User: Which surface does this antibody Fv cover on its target, a bacterial glycoside hydrolase family protein?

Target: MLSKKLVRYANSAVSCIYVPISAKMLASFIDFNYNVGEYRFCHSSTVELLNKREYEAACEGMRKYTLSG

Starting design: VH: EVQLVESGGGVVQPGRSLRLSCAASGFDFDDYNMHWVRQAPGKGLEWVAVINSGGSYKYYADSVKGRFTISRDNSKSTLYLQMNNLRAEDTAVYYCAREQPEINLETVIISKALDYWGQGTLVTVSS VL: QSVLTQPPSVSAAPGQKVTISCSGSSSILSGFAVSWYQQLPGTAPKLLIYDSSKRPSGIPDRFSGSKSGTSATLGITGLQTGDEADYYCGTIGNSDSPYVFGGGTKLTVL

Predicted starting complex, target first:
């Protein structure tokens, strides 16, 4: 049951990602997606930048998000 | 058995619109990203659009951006392609395709293979 | 226009083997899984190889896939006349296209 929920959350997070990511990035994106939900995650500047392969900018956007919370 | 059945193709004049449907059965439709792929007569495969499982992410090939809209109704297990301002170069067989589940958590491999395809529906744009 | 390059055609006799290449830039193929699709004459494409080297259920082991650097290869051994088809590679693309196909390779079995 827990592993099915984890797979579901992971699949949700990567459903809008079309570039390679590391395990570290995946863990962060699962957490981000969990906290804001798929709609907000997939429409975030983080995902937009990520899909342009702007990894540093995408990671910086996540830091600004967490600092503002 | 997984099935994808496209419909809505036909012959139309340039500048007109068509709406394609893809009826899905044999799987839990709302768990899967879905694609449209087209093939002009005698040509190769051309990716057209994707919509993720929840409908929160949509993306289009440059050749159709601004003219085509992908959508889904998960309650009806149906994928759609609204095609506006059709051009002669849009003449093709249009396939819907299911994307495999995205990730193995142990290997962190993102695999987005198109594992099931419909039979296609022909769209002909001519005067 | 395809960013993945395949030979336009290959041919071999029944019982022989053939390879079909798929080449792209390092930014497209490095770190991505490659899929292969078979399209028999007059039919829809069918997934043949996923995750660069894995076969779906029902695909015989005479079909194989590999990936190295900026190149992926489909191998077919024990060629049969029924293998005569168009073959496409596909992968996650870049910011211009989430998914891309190669231009296709026509296999003729002579």
């Amino acid at each position: 049951m827990l592993s099915k929920k984890l797979v579901r959350y992971a699949n949700s997070a990567v459903s809008c990602i079309y570039v390679p990511i590391s395990a570290k990035m995946l863990a962060s994106f699962i957490d981000f997606n969990y906290n804001v939900g798929e709609y907000r995650f997939c429409h975030s500047s983080t995902v937009e930048l990520l899909n342009k392969r702007e990894y540093e900018a995408a990671c910086e956007g996540m830091r600004k998000y967490t600092l503002s919370g | 058995e997984v099935q994808l059945v496209e419909s809505g193709g036909g012959v139309v004049q340039p500048g007109r619109s068509l709406r394609l449907s893809c009826a899905a059965s044999g799987f839990d439709f709302d768990d899967y990203n879905m694609h449209w792929v087209r093939q002009a007569p005698g040509k190769g495969l051309e990716w057209v659009a994707v919509i993720n499982s929840g409908g929160s992410y949509k993306y289009y090939a440059d050749s159709v951006k601004g003219r085509f809209t992908i959508s889904r109704d998960n309650s009806k297990s149906t994928l759609y392609l609204q095609m506006n301002n059709l051009r002669a170069e849009d003449t093709a067989v249009y396939y819907c395709a299911r994307e495999q589940p995205e990730i193995n958590l142990e290997t962190v491999i993102i695999s987005k293979a198109l594992d099931y395809w419909g039979q296609g529906t022909l769209v002909t744009v001519s005067s | 226009q395809s960013v993945l390059t395949q030979p336009p055609s290959v041919s071999a006799a029944p019982g022989q083997k053939v390879t079909i290449s798929c080449s792209g830039s390092s930014s497209i193929l490095s770190g991505f899984a490659v899929s292969w699709y078979q399209q028999l004459p007059g039919t829809a494409p069918k997934l043949l190889i996923y995750d660069s080297s894995k076969r779906p259920s029902g695909i015989p082991d005479r079909f194989s896939g590999s990936k190295s650097g900026t190149s992926a290869t489909l191998g077919i051994t024990g060629l049969q006349t029924g293998d005569e088809a168009d073959y496409y590679c596909g992968t996650i693309g870049n910011s211009d296209s989430p998914y891309v196909f190669g231009g296709g390779t026509k296999l003729t079995v002579l």

Expert: It covers a helix, the largely hydrophobic loop that follows, and parts of neighboring helices. All structures and binding effects here are computed, not measured. Numbering runs sequentially along each chain, with no antibody scheme.

User: What does heavy-chain V to G at position 108 do?

Expert: Predicted affinity is about the same, so the starting design remains the baseline. This CDR-H3 valine rests against target A23 and L26, whereas glycine only grazes that patch. Those contacts apparently add little.

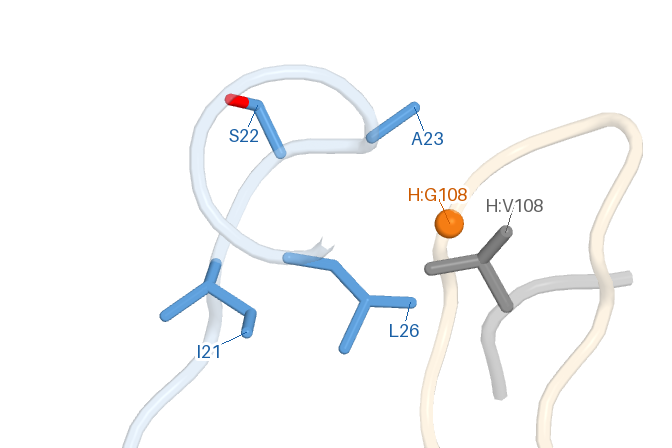
Heavy-chain V to G at position 108 is shown near target I21, S22, A23 and L26, with the old side chain gray, the new orange and target residues blue. In every panel, a dashed line is a polar contact in that particular model; the text goes by what most predictions agree on, which may be fewer bonds.

User: And heavy-chain K to M at position 112?

Expert: This is expected to reduce affinity greatly and is dropped. Lysine hydrogen-bonds to the backbone of target V14 and I17 and lies against Y18. With methionine, no reliable pose emerges, plausibly because its side chain cannot donate those bonds.

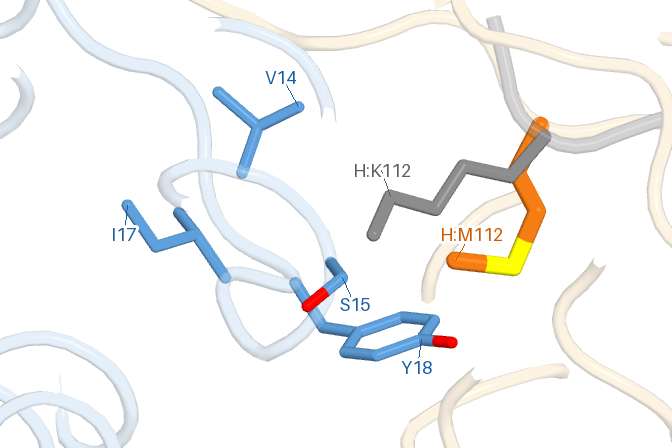
Heavy-chain K to M at position 112 is laid onto the earlier pose beside target V14, S15, I17 and Y18.

User: What about heavy-chain S to N at position 56 with E to L at position 99?

Expert: The predicted effect is neutral, and the baseline stays. Asparagine bonds to target H43 but gives up serine's contacts with E38 and Y39, while leucine loses glutamate's bond to target Y18. Heavy-chain N52 also loses its contacts. New CDR-H3 contacts with target N11 and S15 may compensate.

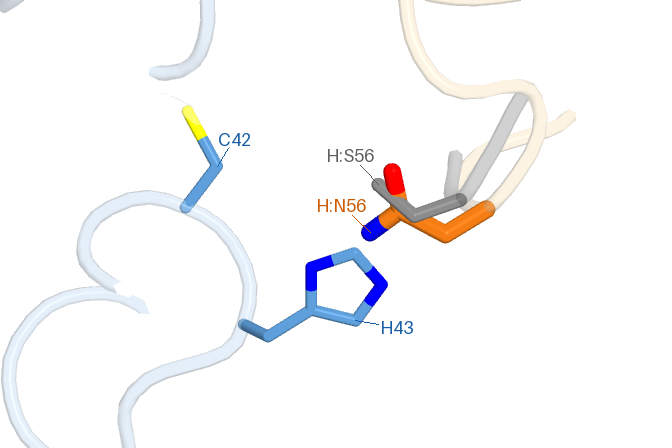
Heavy-chain S to N at position 56 appears near target C42 and H43, with the old binder laid onto the new pose.

User: Heavy-chain S to A at position 56, plus light-chain S to F at position 95?

Expert: This candidate is a poorer predicted binder and is set aside. Alanine lacks the hydroxyl that bonds to target E38, though the heavy-chain G54 backbone picks up that partner. Phenylalanine touches target K52, as serine does. The contacts do not clearly explain the decline.

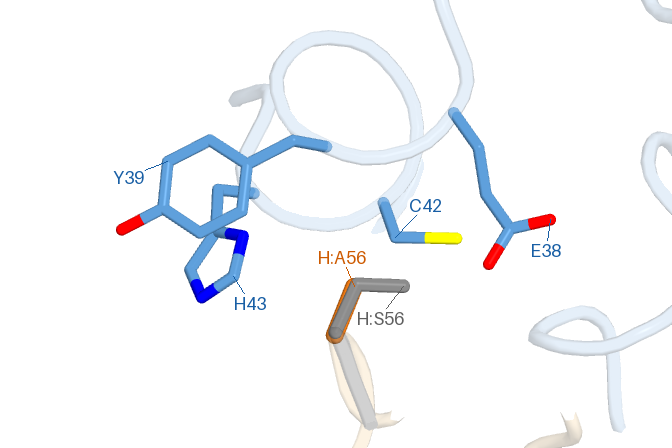
Heavy-chain S to A at position 56 is shown with target E38, Y39, C42 and H43.

User: How about heavy-chain I to F at position 110 and light-chain F to Y at position 32?

Expert: Expected affinity hardly moves, so neither is kept. The new phenylalanine reaches target V14 as well as I21. Tyrosine retains the packing on target V19 and P20 and adds a hydrogen bond to R53. Extra contacts need not bring a net gain.

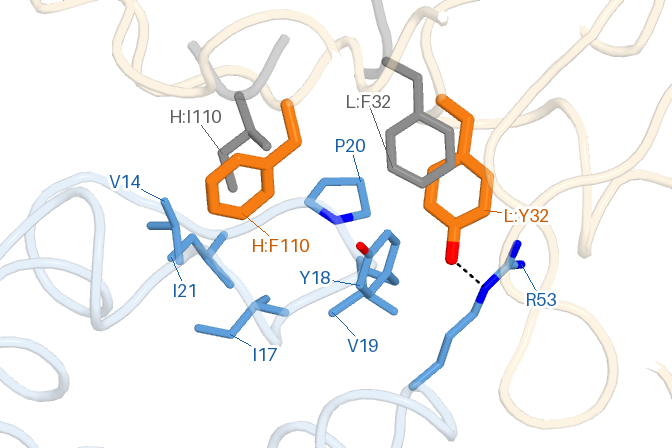
Heavy-chain I to F at position 110 and light-chain F to Y at position 32 appear with target V14, V19, P20, I21 and R53.

User: Heavy-chain D to E at position 31 with V to G at position 50?

Expert: The predicted effect is negative, so the baseline holds. Glutamate forms a salt bridge with target R8, where aspartate has no steady contact. However, valine's light touch on target Y18 disappears, as do the bonds to Y18 from heavy-chain N33 and E99. Loosening that network may outweigh the bridge.

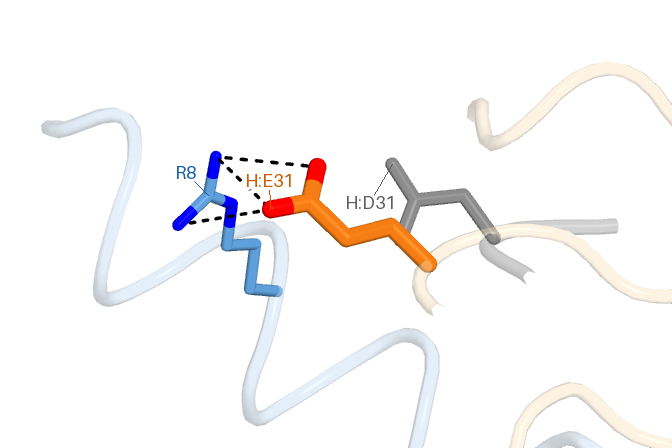
Heavy-chain D to E at position 31 is shown beside target R8.

User: What follows from heavy-chain N to L at position 52?

Expert: It is expected to enhance affinity and becomes the baseline. This CDR-H2 position trades hydrogen bonds with target S15 and E38 for packing against C16 and Y18. Leucine probably suits the nonpolar surfaces of the cysteine and the aromatic ring.

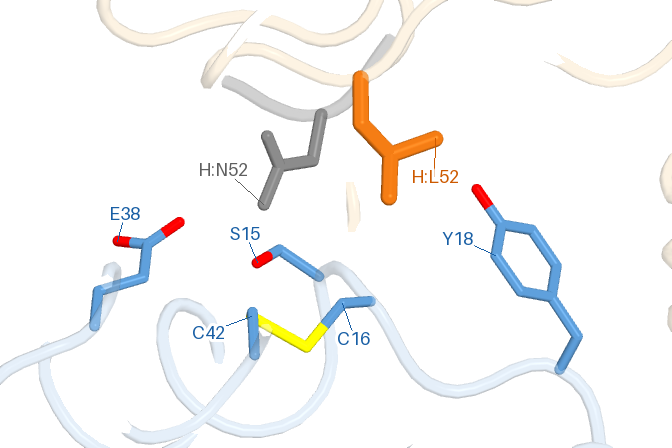
Heavy-chain N to L at position 52 appears among target S15, C16, Y18, E38 and C42.

User: And light-chain F to E at position 32 with I to L at position 92?

Expert: The pair is expected to reduce affinity and is discarded. Glutamate gains a salt bridge to target R53 but gives up the ring's coverage of Y18, V19 and P20. Leucine, like isoleucine, touches target Y18. Lost aromatic packing is the likelier cause, though neither substitution is isolated.

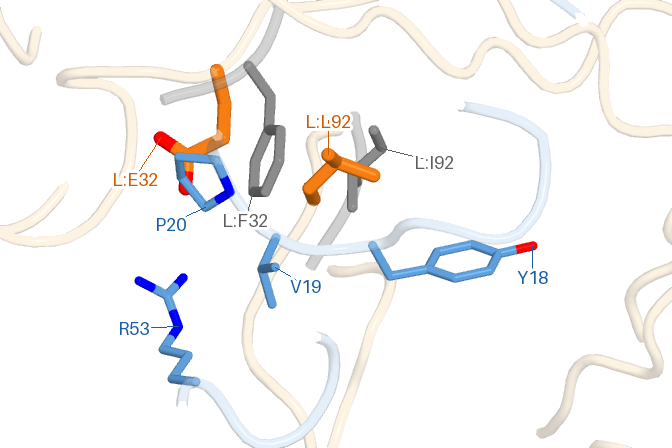
Light-chain F to E at position 32 and I to L at position 92 are shown with target Y18, V19, P20 and R53.

User: Heavy-chain Y to K at position 57 and I to K at position 103?

Expert: This is a far poorer predicted binder, and neither substitution survives. In the baseline, tyrosine leans on target H43, and isoleucine sits against target A10, V14 and L26. The candidate cannot be placed reliably. A charge on that hydrophobic patch may be costly, but either lysine could contribute.

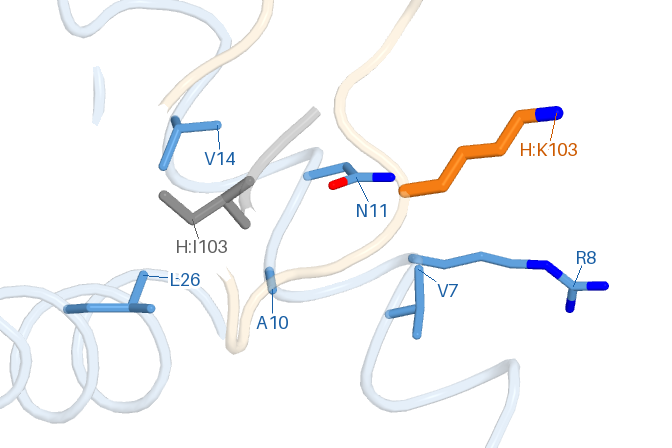
Heavy-chain I to K at position 103 is laid onto the earlier pose near target A10, N11, V14 and L26.

User: What about heavy-chain P to A at position 101 and I to V at position 103?

Expert: The predicted effect is positive, and both join the baseline. Alanine keeps proline's contact with target S15. Valine preserves the packing on target A10, V14 and L26 and the backbone bond to N11. With these contacts unchanged, the gain is unexplained and belongs to the pair.

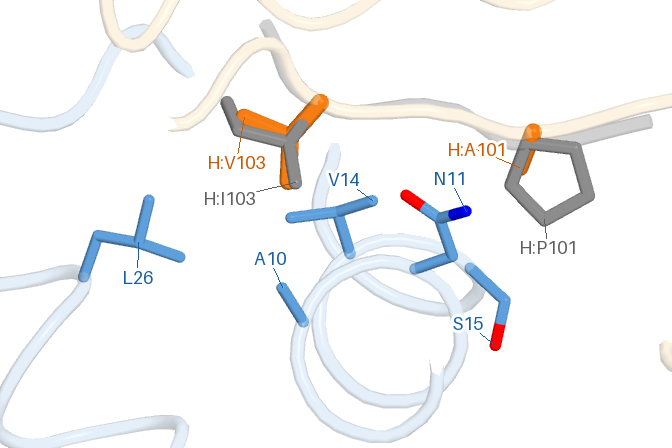
Heavy-chain P to A at position 101 and I to V at position 103 appear with target A10, N11, V14, S15 and L26.

User: Heavy-chain L to F at position 105?

Expert: Predicted binding is essentially unchanged, so leucine stays. It touches target L6 and V7, while phenylalanine also spreads over L2, A10, L26 and I30, with no evident benefit.

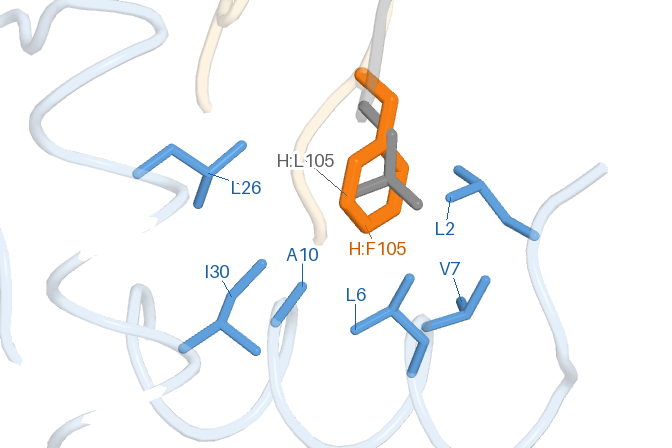
Heavy-chain L to F at position 105 is shown with target L2, L6, V7, A10, L26 and I30.

User: How does heavy-chain V to G at position 108 fare alongside light-chain P to F at position 98?

Expert: This candidate is a better predicted binder and becomes the baseline. Glycine only skims target I21, S22, A23 and L26, where valine packs. Phenylalanine replaces proline against target Y18, which heavy-chain E99 now also touches. Since glycine alone is neutral in the starting design, aromatic packing probably drives the gain, although the background differs.

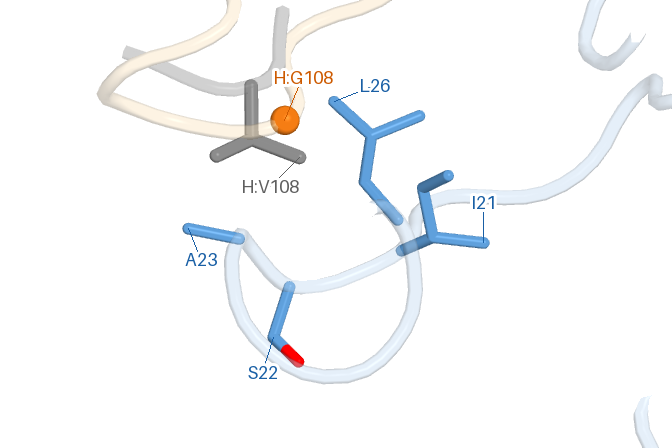
Heavy-chain V to G at position 108 appears beside target I21, S22, A23 and L26.

User: And heavy-chain G to L at position 108?

Expert: The predicted effect is strongly negative, so glycine remains. Leucine presses on target A23, which glycine merely brushes, while heavy-chain V103 loses target L26 and heavy-chain I110 loses target I17. Valine is tolerated here, so leucine's longer reach may displace the loop.

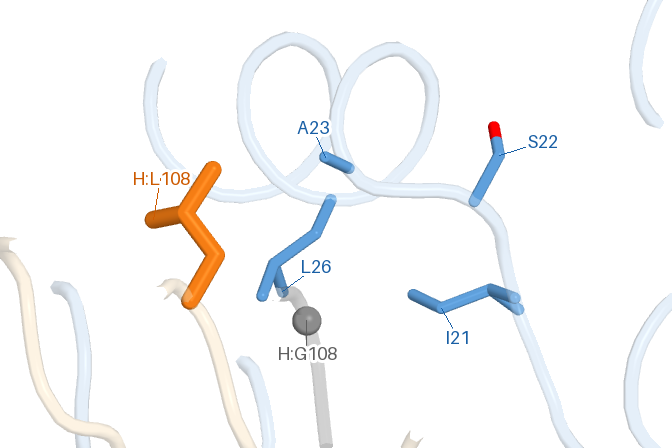
Heavy-chain G to L at position 108 is shown near target I21, S22, A23 and L26.

User: What does heavy-chain L to F at position 105 do on this baseline?

Expert: Here it is expected to reduce affinity and is not kept. Leucine touches only target L6, and phenylalanine adds L2, V7, A10 and I30, so the contacts do not explain the loss. Given its earlier neutrality, the substitution seems to depend on its surroundings.

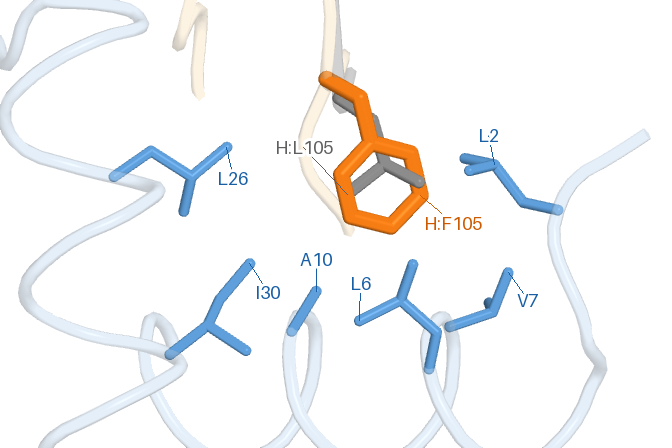
Heavy-chain L to F at position 105 appears among target L2, L6, V7, A10, L26 and I30.

User: Heavy-chain L to H at position 52 with Y to L at position 57?

Expert: Predicted affinity stays level, and the baseline stands. Histidine exchanges packing on target C16 and Y18 for hydrogen bonds to S15 and E38. Leucine at 57 keeps target H43, loses E48 and gains C42. Heavy-chain N33 and E99 lose their bonds to target Y18, while heavy-chain S53 gains one to target E38, so the changes may cancel.

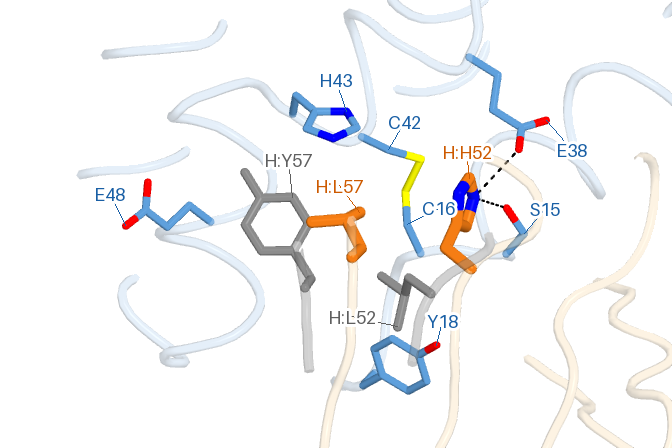
Heavy-chain L to H at position 52 and Y to L at position 57 are shown with target S15, C16, Y18, E38, C42, H43 and E48.

User: Which design is best overall?

Expert: The one carrying heavy-chain L52, A101, V103 and G108 with light-chain F98. It is a far better predicted binder than the start, with a confidently modelled interface.

Final design: VH: EVQLVESGGGVVQPGRSLRLSCAASGFDFDDYNMHWVRQAPGKGLEWVAVILSGGSYKYYADSVKGRFTISRDNSKSTLYLQMNNLRAEDTAVYYCAREQAEVNLETGIISKALDYWGQGTLVTVSS VL: QSVLTQPPSVSAAPGQKVTISCSGSSSILSGFAVSWYQQLPGTAPKLLIYDSSKRPSGIPDRFSGSKSGTSATLGITGLQTGDEADYYCGTIGNSDSFYVFGGGTKLTVL

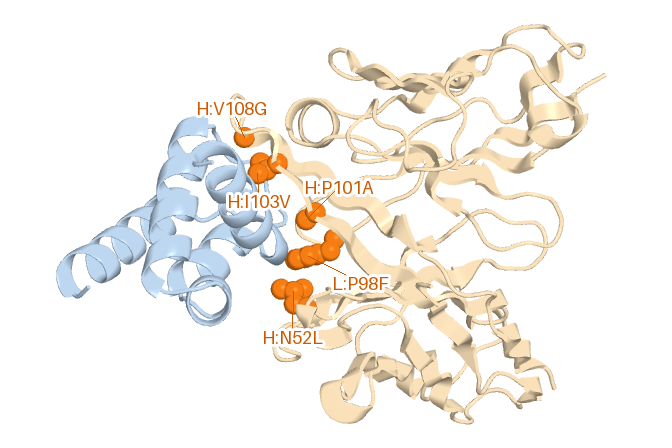
The whole final complex shows the target in pale blue, the binder in pale orange and side chains that differ from the start as orange spheres.

User: What does this target want from a binder?

Expert: The predictions favor surrounding target Y18 with nonpolar side chains, at heavy-chain L52 and light-chain F32, I92 and F98. Heavy-chain N33 and E99 add hydrogen bonds to it, though these appear replaceable. Heavy-chain 112 seems to need a donor such as lysine for the backbone of target V14, S15 and I17. Hydrophobic residues at heavy-chain 103 and 110 suit the surface around target V14, while heavy-chain S56 and Y57 engage the more tolerant edge at target H43.

The predictions disfavor methionine at heavy-chain 112, leucine at heavy-chain 108, and candidates that put charges at heavy-chain 57 and 103 or light-chain 32. Extra bulk at heavy-chain 105 brings no expected gain, and neither does a new salt bridge when contacts around target Y18 are lost.